# An antibody Fv against a Methanosarcina RNA-binding protein

The starting design is an antibody Fv that sits against an RNA-binding protein from Methanosarcina, mainly through its CDR-H3 and CDR-L1 loops. All structures and binding outcomes here come from computation, and none has been measured. Numbering runs sequentially along each chain and follows no antibody scheme.

Target sequence: MPIETYLIKVAETATALQVQGILKAVLGSGGRIEMVAGRTIIASLDSSSAEIVRKTQGVALAGGINFRGRKVPKIVKKVSDEKQAGS

Starting design: VH: QVQLVQSGAEVKKPGASVKVSCKASGYTFTRYDMHWVRQAPGQGLEWMGYIIPYSGITSYHQNFKDRVTMTRDTSISTAYMELSRLRSDDTAVYYCARLGPGGGSINTLDIWGQGTTVTVSS VL: DIVMSQSPSSLSASVGDRVTITCKSSQSIYESDLFINLLAWYQQKPGKSPKLLIYWASSLESGVPDRFSGSGSGTDFTLTISSLQPEDFATYYCQQSYSGRTFGQGTKLEIK

Modelled complex:
């Protein structure tokens, strides 16, 4: 149970470097980027890693969500879902 | 220490199958996608596909889709790649490679196995 | 598949030289939602497995010497070695991960 799904909102004012810093914080903590839609990132993290991400420059919000009981809205661009090679 | 240790070299005849193993250690096996890449003698690297060890979901490159099966056994932290109906042009070194934390298109192959030489000859 | 074209296919250089290797993709590999180019560089020595050097076109992997650098955006990318060392003689591959994963054909760097 230490790994839960988190919604991370990137601030409207976040720079490209701050966005990369957020991604490095998630990935450097052993997290997984599940989906991205504009300024919203869905990630799998443990709670200690989520606290580090919440404090990262450019993060407006990072909070846990019950991802297992619900479908993520289809309009979210999947970064981790590599659609087909060679289509 | 994070490492991937692959099974030993194989010699096969055309039409046979080969199953290469890749044992992970030093990290949580189920948190990282496992990719397979091959390299024919004197040639570049060719991506074959991946497996998500947590779920068992796979995705294969179109060139291998009808001949490759990727599996895993989470109880022993081991991934497998099986290639069937072997041809002489399947002669290559086959690598397993871990996709960096979290998986997905934003990550890269950060830890590689030592490679398994598969030779297909009559 | 997105085709990745490297140039040159091979080159010879001396220790201390500045070396530049280019990689061109058949379409843009820039992910605008994340502000990153989905390009990596790998080093492979004879008889060894590949080693990740650079991710997101310009980010240096942990433990990689800072004489390695990457640049470029969209379709045109460059790996630079600022002062070549004896251990840098290898084959270098770029890889895109924007749609599937494709490697460039490789650039062999030999000692002169």
């Amino acid at each position: 149970m230490p790994i839960e799904t988190y919604l991370i909102k990137v601030a409207e004012t976040a720079t490209a470097l701050q966005v990369q810093g957020i991604l490095k914080a998630v990935l450097g903590s052993g997290g997984r980027i599940e989906m991205v839609a504009g300024r919203t990132i869905i990630a799998s993290l443990d709670s200690s890693s989520a606290e580090i991400v919440r404090k990262t420059q450019g993060v407006a919000l990072a909070g846990g969500i019950n991802f297992r009981g619900r479908k993520v809205p289809k309009i979210v661009k999947k970064v981790s879902d590599e659609k087909q090679a060679g289509s | 220490q994070v490492q991937l240790v692959q099974s030993g070299a194989e010699v096969k005849k055309p039409g046979a199958s080969v199953k290469v193993s890749c044992k992970a250690s030093g990290y949580t096996f189920t948190r990282y996608d496992m990719h397979w890449v091959r390299q024919a003698p004197g040639q570049g690297l060719e991506w074959m596909g991946y497996i998500i060890p947590y779920s068992g979901i796979t995705s294969y490159h179109q060139n291998f889709k009808d001949r490759v099966t990727m599996t895993r056994d989470t109880s022993i932290s081991t991934a497998y790649m099986e290639l069937s109906r072997l041809r002489s042009d399947d002669t290559a070194v086959y690598y397993c490679a871990r996709l960096g934390p979290g998986g997905g298109s934003i990550n890269t192959l950060d830890i590689w196995g030592q490679g398994t030489t598969v030779t297909v000859s009559s | 598949d997105i085709v990745m074209s490297q140039s040159p296919s091979s080159l010879s250089a001396s220790v201390g030289d500045r070396v530049t290797i280019t990689c061109k993709s058949s379409q843009s590999i820039y992910e605008s939602d994340l502000f990153i180019n989905l390009l990596a560089w790998y080093q492979q020595k004879p008889g060894k497995s590949p080693k990740l050097l650079i991710y997101w076109a310009s980010s240096l992997e942990s433990g990689v010497p800072d004489r390695f650098s990457g640049s470029g955006s969209g379709t045109d990318f460059t790996l630079t070695i600022s002062s070549l060392q004896p251990e840098d003689f290898a084959t270098y591959y770029c890889q895109q991960s924007y749609s599937g994963r494709t490697f460039g054909q490789g650039t062999k760097l030999e000692i002169k």

Light-chain Leu34, Phe35, Ile36 and Trp56 cover a target helix that runs from Ala16 through Leu27. Beside them, CDR-H3 reaches target Leu27, the stretch from Gly30 to Ile33, and Val79, partly through backbone hydrogen bonds. Salt bridges join heavy-chain Asp33 to target Arg32 and light-chain Glu31 to target Lys77.

## The heavy chain around target Arg32 and Leu27

Step 1 changes heavy-chain Asp33 to Glu, heavy-chain Ser105 to Gly and light-chain Arg101 to Tyr. Asp33 pairs with target Arg32, Ser105 hydrogen-bonds to the backbone of target Val79, and Arg101 has no lasting contact. The combination is predicted to impair binding, so the starting design remains the current lead. The variant cannot be placed reliably on the target, which leaves no contacts to explain the loss.

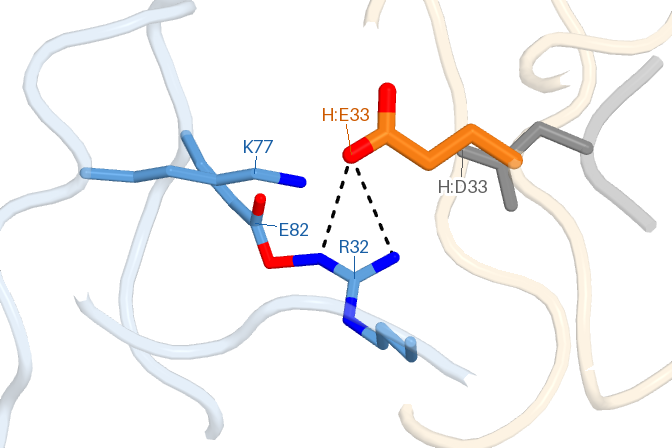
Heavy-chain Asp33 to Glu, with the old side chain in gray, the new one in orange, and target Arg32, Lys77 and Glu82 in blue. These views use one predicted model apiece and draw its polar contacts as dashes; the discussion ignores those that don't recur across predictions.

Step 2 changes heavy-chain Tyr50 to Asn, at a CDR-H2 position that only grazes target Glu82. Predicted binding is essentially unchanged, and the edit is not kept. Asn50 grazes target Asp81 instead. In a shifted pose, heavy-chain Ile106 meets target Leu27 and light-chain Arg101 pairs with Asp81, apparently with no net benefit.

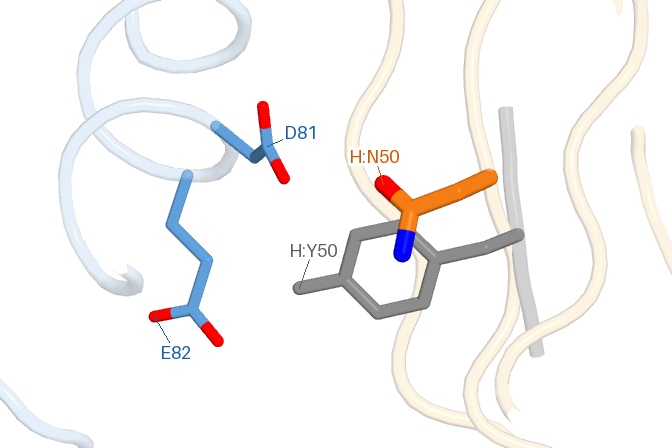
Heavy-chain Tyr50 to Asn, beside target Asp81 and Glu82.

Step 3 changes heavy-chain Asn107 to Ser in CDR-H3, where the asparagine rests against target Leu27. The edit is predicted to improve binding, and this design becomes the current lead. Ser107 makes no persistent contact itself, but the Fv resettles. Heavy-chain Gly102 trades its hydrogen bond to target Arg32 for a backbone bond with target Ile33, and light-chain Ile36 reaches target Leu23. The smaller side chain probably lets its neighbours fit more closely.

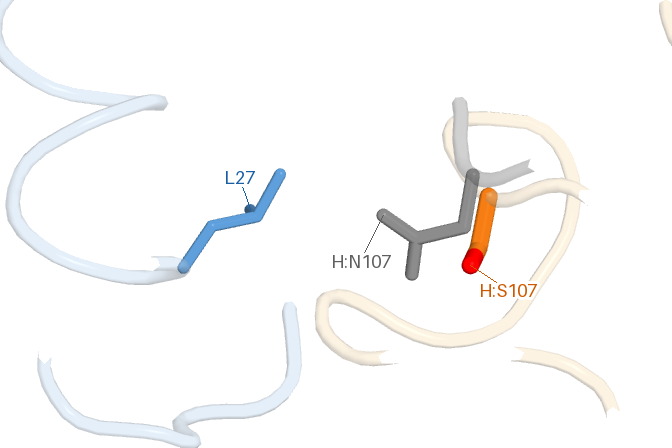
Heavy-chain Asn107 to Ser, beside target Leu27.

## CDR-H3 and CDR-L1 along the target's strands

Step 4 changes heavy-chain Pro101 to Trp, light-chain Asp33 to Ser and light-chain Phe35 to His. Pro101 lies against target Leu27, while Asp33 touches target Val36 and hydrogen-bonds to the backbone of Gly38. Phe35 covers target Ala16 and Val19, with its backbone bonded to Gln20. By the score, the result is inferior to the current lead.

Trp101 still meets Leu27, but Ser33 only leans on Gly38, and His35 gives up Val19. Heavy-chain Gly102 also loses its backbone bonds to target Gly31 and Ile33. Poorer backbone pairing and thinner hydrophobic cover may both contribute.

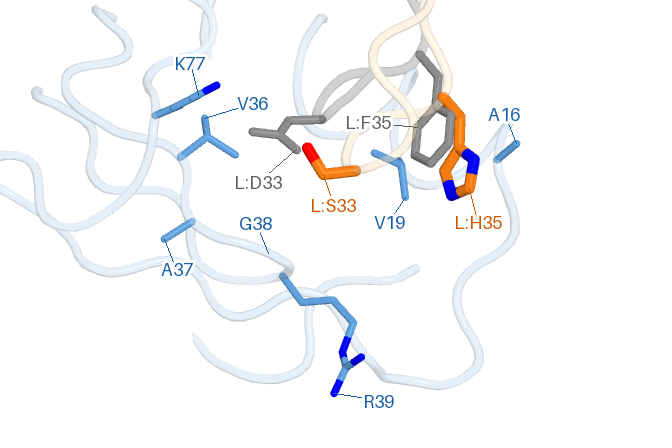
Light-chain Phe35 to His and Asp33 to Ser, with target residues including Ala16, Val19, Val36 and Gly38.

Step 5 changes heavy-chain Pro101 to Met, light-chain Asp33 to Val and light-chain Ser59 to Gln. The proline touches target Leu27, the aspartate holds target Val36 and Gly38, and the serine just reaches target Lys24. Together the edits are predicted to impair binding.

Met101 keeps the Leu27 contact and Gln59 hydrogen-bonds to Lys24. Val33 sits against Val36 and Gly38, but its side chain cannot form a hydrogen bond. Heavy-chain Gly102 again loses its backbone pairing, and these losses seem to outweigh the gains.

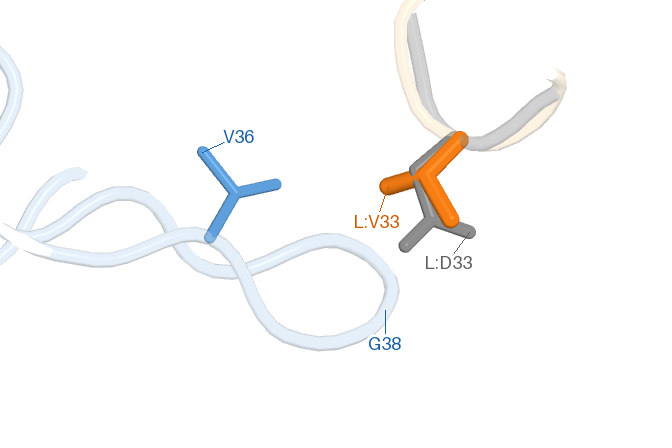
Light-chain Asp33 to Val near target Val36 and Gly38, with the old binder laid onto the new pose.

Step 6 changes heavy-chain Gly103 to Ala, where CDR-H3 brushes target Arg32. This variant is inferior by the score. The alanine makes only faint contact with target Arg32 and Ile33, and neighbouring heavy-chain Gly102 loses its backbone bond to Ile33. The loop probably needs glycine's small size or conformational freedom here to lie along the strand.

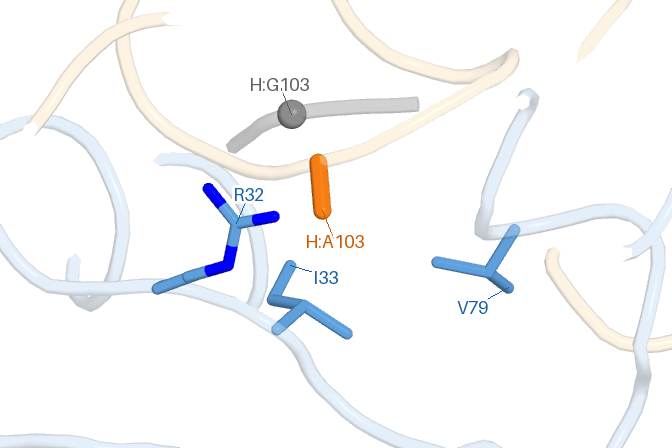
Heavy-chain Gly103 to Ala near target Arg32, Ile33 and Val79, with the old binder laid onto the new pose.

Step 7 changes heavy-chain Gly102 to Ser, light-chain Asp33 to Val and light-chain Ile36 to Leu. Gly102 pairs with the backbone of target Gly31 and Ile33, Asp33 holds target Val36 and Gly38, and Ile36 rests on target Gln20 and Leu23. The set is predicted to impair binding severely. No dependable pose emerges, so the cause is unresolved, although every edit disturbs an existing contact.

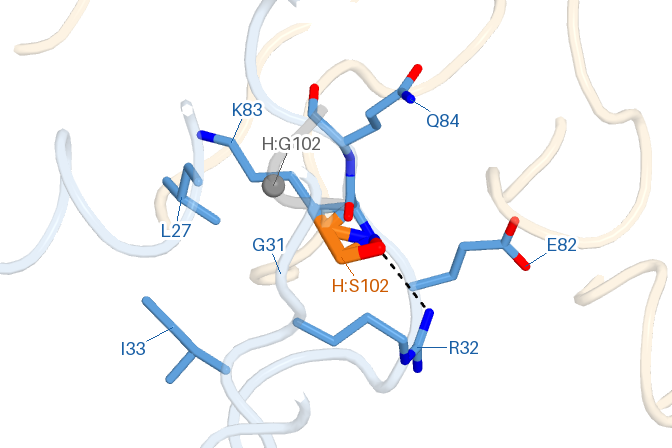
Heavy-chain Gly102 to Ser, with target residues including Leu27, Gly31, Arg32 and Ile33.

## Target Lys24 and the stretch from Lys77 to Glu82

Step 8 changes heavy-chain Tyr50 to Arg, heavy-chain Ser105 to Gly and light-chain Ser59 to Asp. In the current lead, neither heavy-chain residue has a stable contact, and Ser59 only grazes target Lys24. The new design is superior by the score, and all three edits are carried forward.

Arg50 lies against target Asp81 and forms a salt bridge with Glu82, while Asp59 forms one with Lys24. Gly105 skims target Ile33 and Val79 to Asp81. As the pose shifts, heavy-chain Arg31 pairs with target Asp46 and heavy-chain Ile52 meets target Arg32.

Charge pairing is the likely benefit, though no single edit can be credited. It appears to outweigh the loss of the heavy-chain Gly102 bonds to target Gly31 and Ile33. It also comes with like charges close together: Arg50 near target Arg32, and heavy-chain Asp33 near target Asp81.

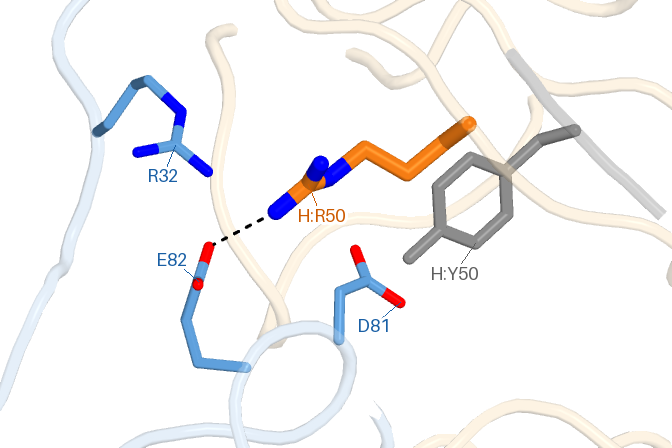
Heavy-chain Tyr50 to Arg, among target Arg32, Asp81 and Glu82.

Step 9 changes heavy-chain Pro101 to Phe, light-chain Asp33 to Asn and light-chain Ile36 to Leu. Pro101 touches target Leu27, and Ile36 touches target Gln20 and Leu23. Asp33 now pairs with target Lys77 as well as holding Val36 and Gly38. By the score, the variant is far inferior to the current lead.

Phe101 stays on Leu27, but Asn33 loses both the salt bridge and the hydrogen bond, and Leu36 lets go of Leu23. Heavy-chain Gly102 and Gly103 lose backbone bonds to target Leu27 and Gly31, respectively. New heavy-chain bonds, from His35 to target Asp81 and from Gly105 to target Val79, apparently fail to compensate.

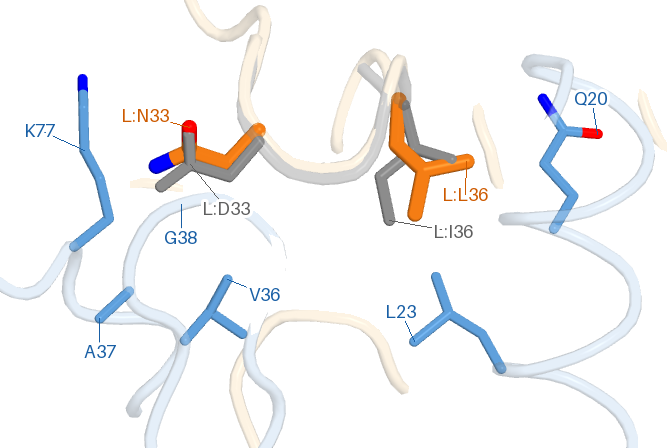
Light-chain Asp33 to Asn and Ile36 to Leu, with target residues including Gln20, Leu23, Val36, Gly38 and Lys77.

Step 10 changes heavy-chain Leu99 to Phe at the base of CDR-H3, where the leucine lightly touches target Asp81. This one edit is predicted to impair binding greatly. The ring settles against target Ser80 and the pose moves, taking heavy-chain Ile52 off target Arg32 and heavy-chain Tyr54 off target Ile3. The added bulk probably levers CDR-H2 away from the surface.

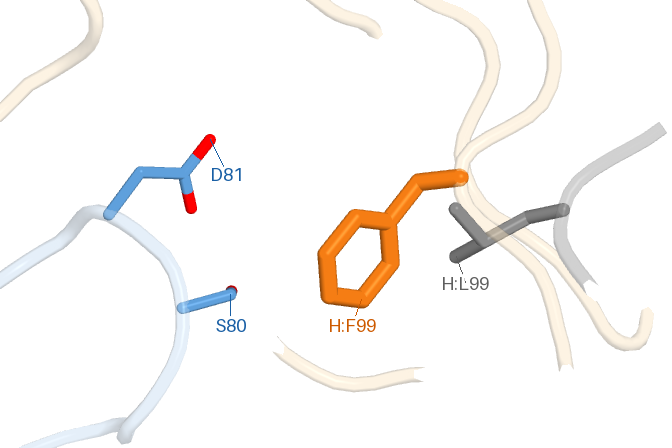
Heavy-chain Leu99 to Phe, beside target Ser80 and Asp81.

Step 11 changes heavy-chain Asp33 to Tyr, heavy-chain Leu99 to Lys and light-chain Asp33 to Thr. The heavy-chain aspartate pairs with target Arg32, Leu99 grazes target Asp81, and the light-chain aspartate holds target Val36, Gly38 and Lys77. The outcome is far inferior by the score.

Tyr33 lies against Arg32 and hydrogen-bonds to it, Lys99 hardly reaches target Glu82, and Thr33 has no lasting contact. Both aspartate salt bridges are gone, as is the one from heavy-chain Arg31 to target Asp46, which plausibly explains much of the drop.

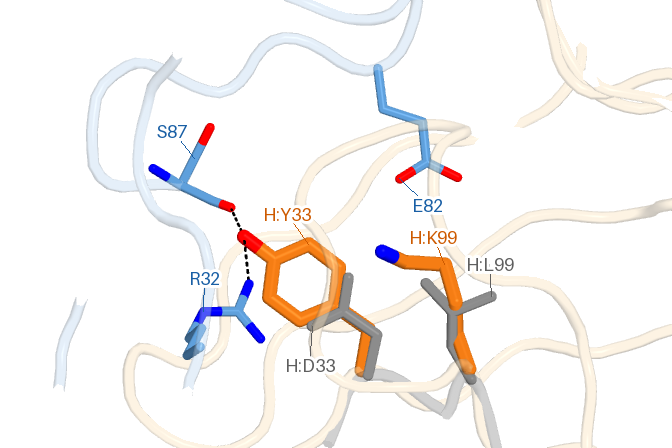
Heavy-chain Asp33 to Tyr and Leu99 to Lys near target Arg32, Glu82 and Ser87, with the old binder laid onto the new pose.

Step 12 changes light-chain Ser97 to Gln in CDR-L3, where the serine's backbone hydrogen-bonds to target Ser80. The edit is predicted to impair binding. Gln97 has no stable contact with the target. Because the lost bond belongs to the backbone, the longer side chain probably acts by displacing the loop locally.

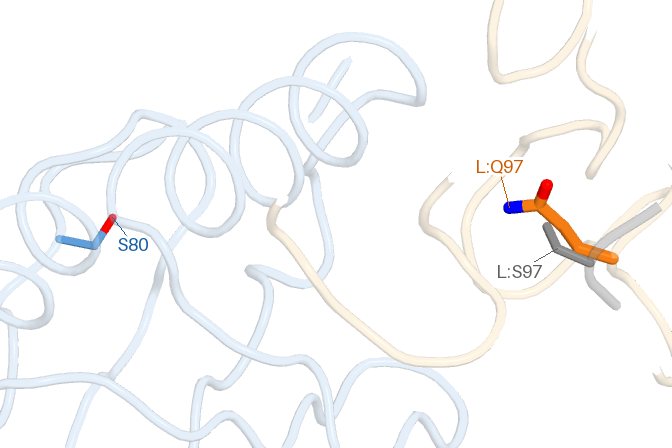
Light-chain Ser97 to Gln, beside target Ser80.

## Target Ile33 and the surrounding surface

Step 13 changes heavy-chain Ile106 to Pro, heavy-chain Thr108 to Ser and light-chain Phe35 to Tyr. Ile106 lies among target Leu23, Leu27 and Ile33, and Thr108 has no regular contact. Phe35 covers target Ala16 and Val19 and bonds to Gln20. The combination is predicted to improve binding and becomes the current lead.

Pro106 sits against target Ile33 and Val79, Ser108 stays clear of the target, and Tyr35 keeps the phenylalanine's contacts. Heavy-chain Gly104 gains a backbone bond with Ile33, while heavy-chain Pro101 leaves Leu27. Proline may hold the glycine-rich loop in a shape suited to the strand, but its effect is not isolated.

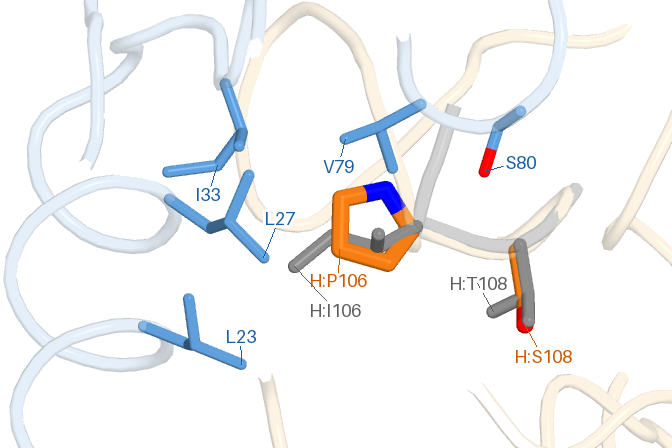
Heavy-chain Ile106 to Pro and Thr108 to Ser, with target Leu23, Leu27, Ile33, Val79 and Ser80.

Step 14 changes heavy-chain Arg31 to Asn, light-chain Asp33 to Tyr and light-chain Leu34 to Met. Arg31 lies on target Ile3 and Gly30 and pairs with Asp46. Asp33 holds target Val36, Gly38 and Lys77, and Leu34 nestles among target Leu23, Val36 and Ile41. These edits are predicted to impair binding sharply. The variant's placement is too uncertain to show contacts, though removing charged partners on both chains is a plausible cause.

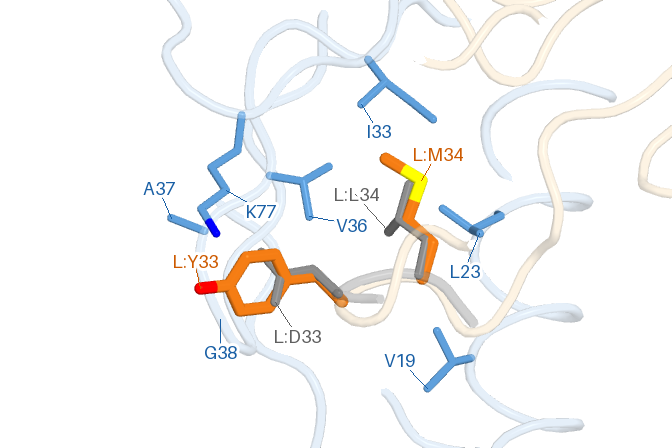
Light-chain Asp33 to Tyr and Leu34 to Met, with target residues including Leu23, Val36, Gly38 and Lys77.

Step 15 changes heavy-chain Arg50 to Gln, Ile52 to Pro and Gly104 to Asn. Arg50 engages target Asp81 and Glu82, Ile52 rests on target Arg32, and Gly104 pairs with the backbone of target Ile33. By the score, this design is far inferior to the current lead.

Gln50 only grazes Asp81, and Pro52 scarcely reaches Arg32. Asn104 lies against Arg32 and bonds to the Ile33 backbone through its side chain. Heavy-chain Tyr54 also leaves target Ile3, so a loosened CDR-H2, now without its salt bridge, is a likely contributor.

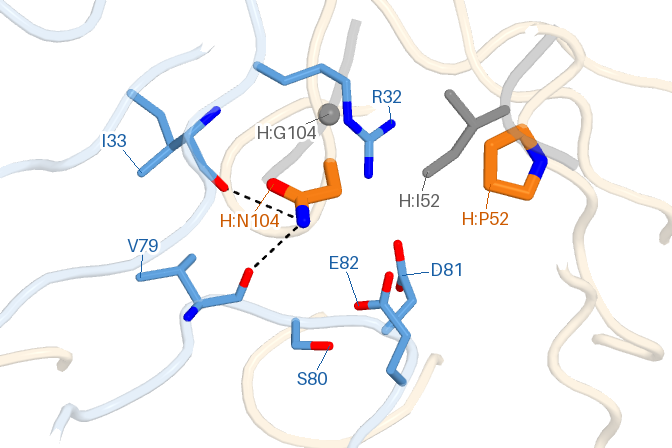
Heavy-chain Gly104 to Asn and Ile52 to Pro, with target residues including Arg32, Ile33, Asp81 and Glu82.

## The whole interface

The best design overall comes from step 13. It carries heavy-chain Tyr50 to Arg, Ser105 to Gly, Ile106 to Pro, Asn107 to Ser and Thr108 to Ser, plus light-chain Phe35 to Tyr and Ser59 to Asp. It is far superior to the starting design by the score, and its interface is predicted with moderate confidence.

Final design: VH: QVQLVQSGAEVKKPGASVKVSCKASGYTFTRYDMHWVRQAPGQGLEWMGRIIPYSGITSYHQNFKDRVTMTRDTSISTAYMELSRLRSDDTAVYYCARLGPGGGGPSSLDIWGQGTTVTVSS VL: DIVMSQSPSSLSASVGDRVTITCKSSQSIYESDLYINLLAWYQQKPGKSPKLLIYWASDLESGVPDRFSGSGSGTDFTLTISSLQPEDFATYYCQQSYSGRTFGQGTKLEIK

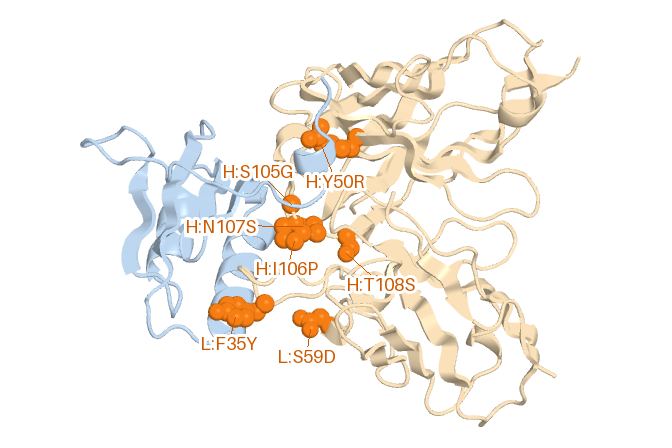
The final complex, with the target in pale blue, the binder in pale orange, and side chains that differ from the start as orange spheres.

The predictions favor a slim CDR-H3 that meets the target backbone to backbone. Heavy-chain Gly102, Gly103 and Gly104 bond to target Leu27, Gly31 and Ile33, with proline at heavy-chain position 106 and a small residue at 107. On the target helix, they favor hydrophobic and aromatic cover from light-chain Leu34, Tyr35 or Phe35, Ile36 and Trp56.

Around this core, they favor complementary charges. Heavy-chain Arg31, Asp33 and Arg50 face target Asp46, Arg32 and Glu82, respectively. Light-chain Glu31 and Asp33 face target Lys77, and light-chain Asp59 and Arg101 face target Lys24 and Asp81.

The clearest thing to avoid is added bulk at heavy-chain Leu99, heavy-chain Gly103 or light-chain Ser97, where single edits are each predicted to impair binding. Every design that replaces light-chain Asp33 or enlarges heavy-chain Pro101 is also inferior by the score, although those edits always come with others, so the evidence against them is less direct.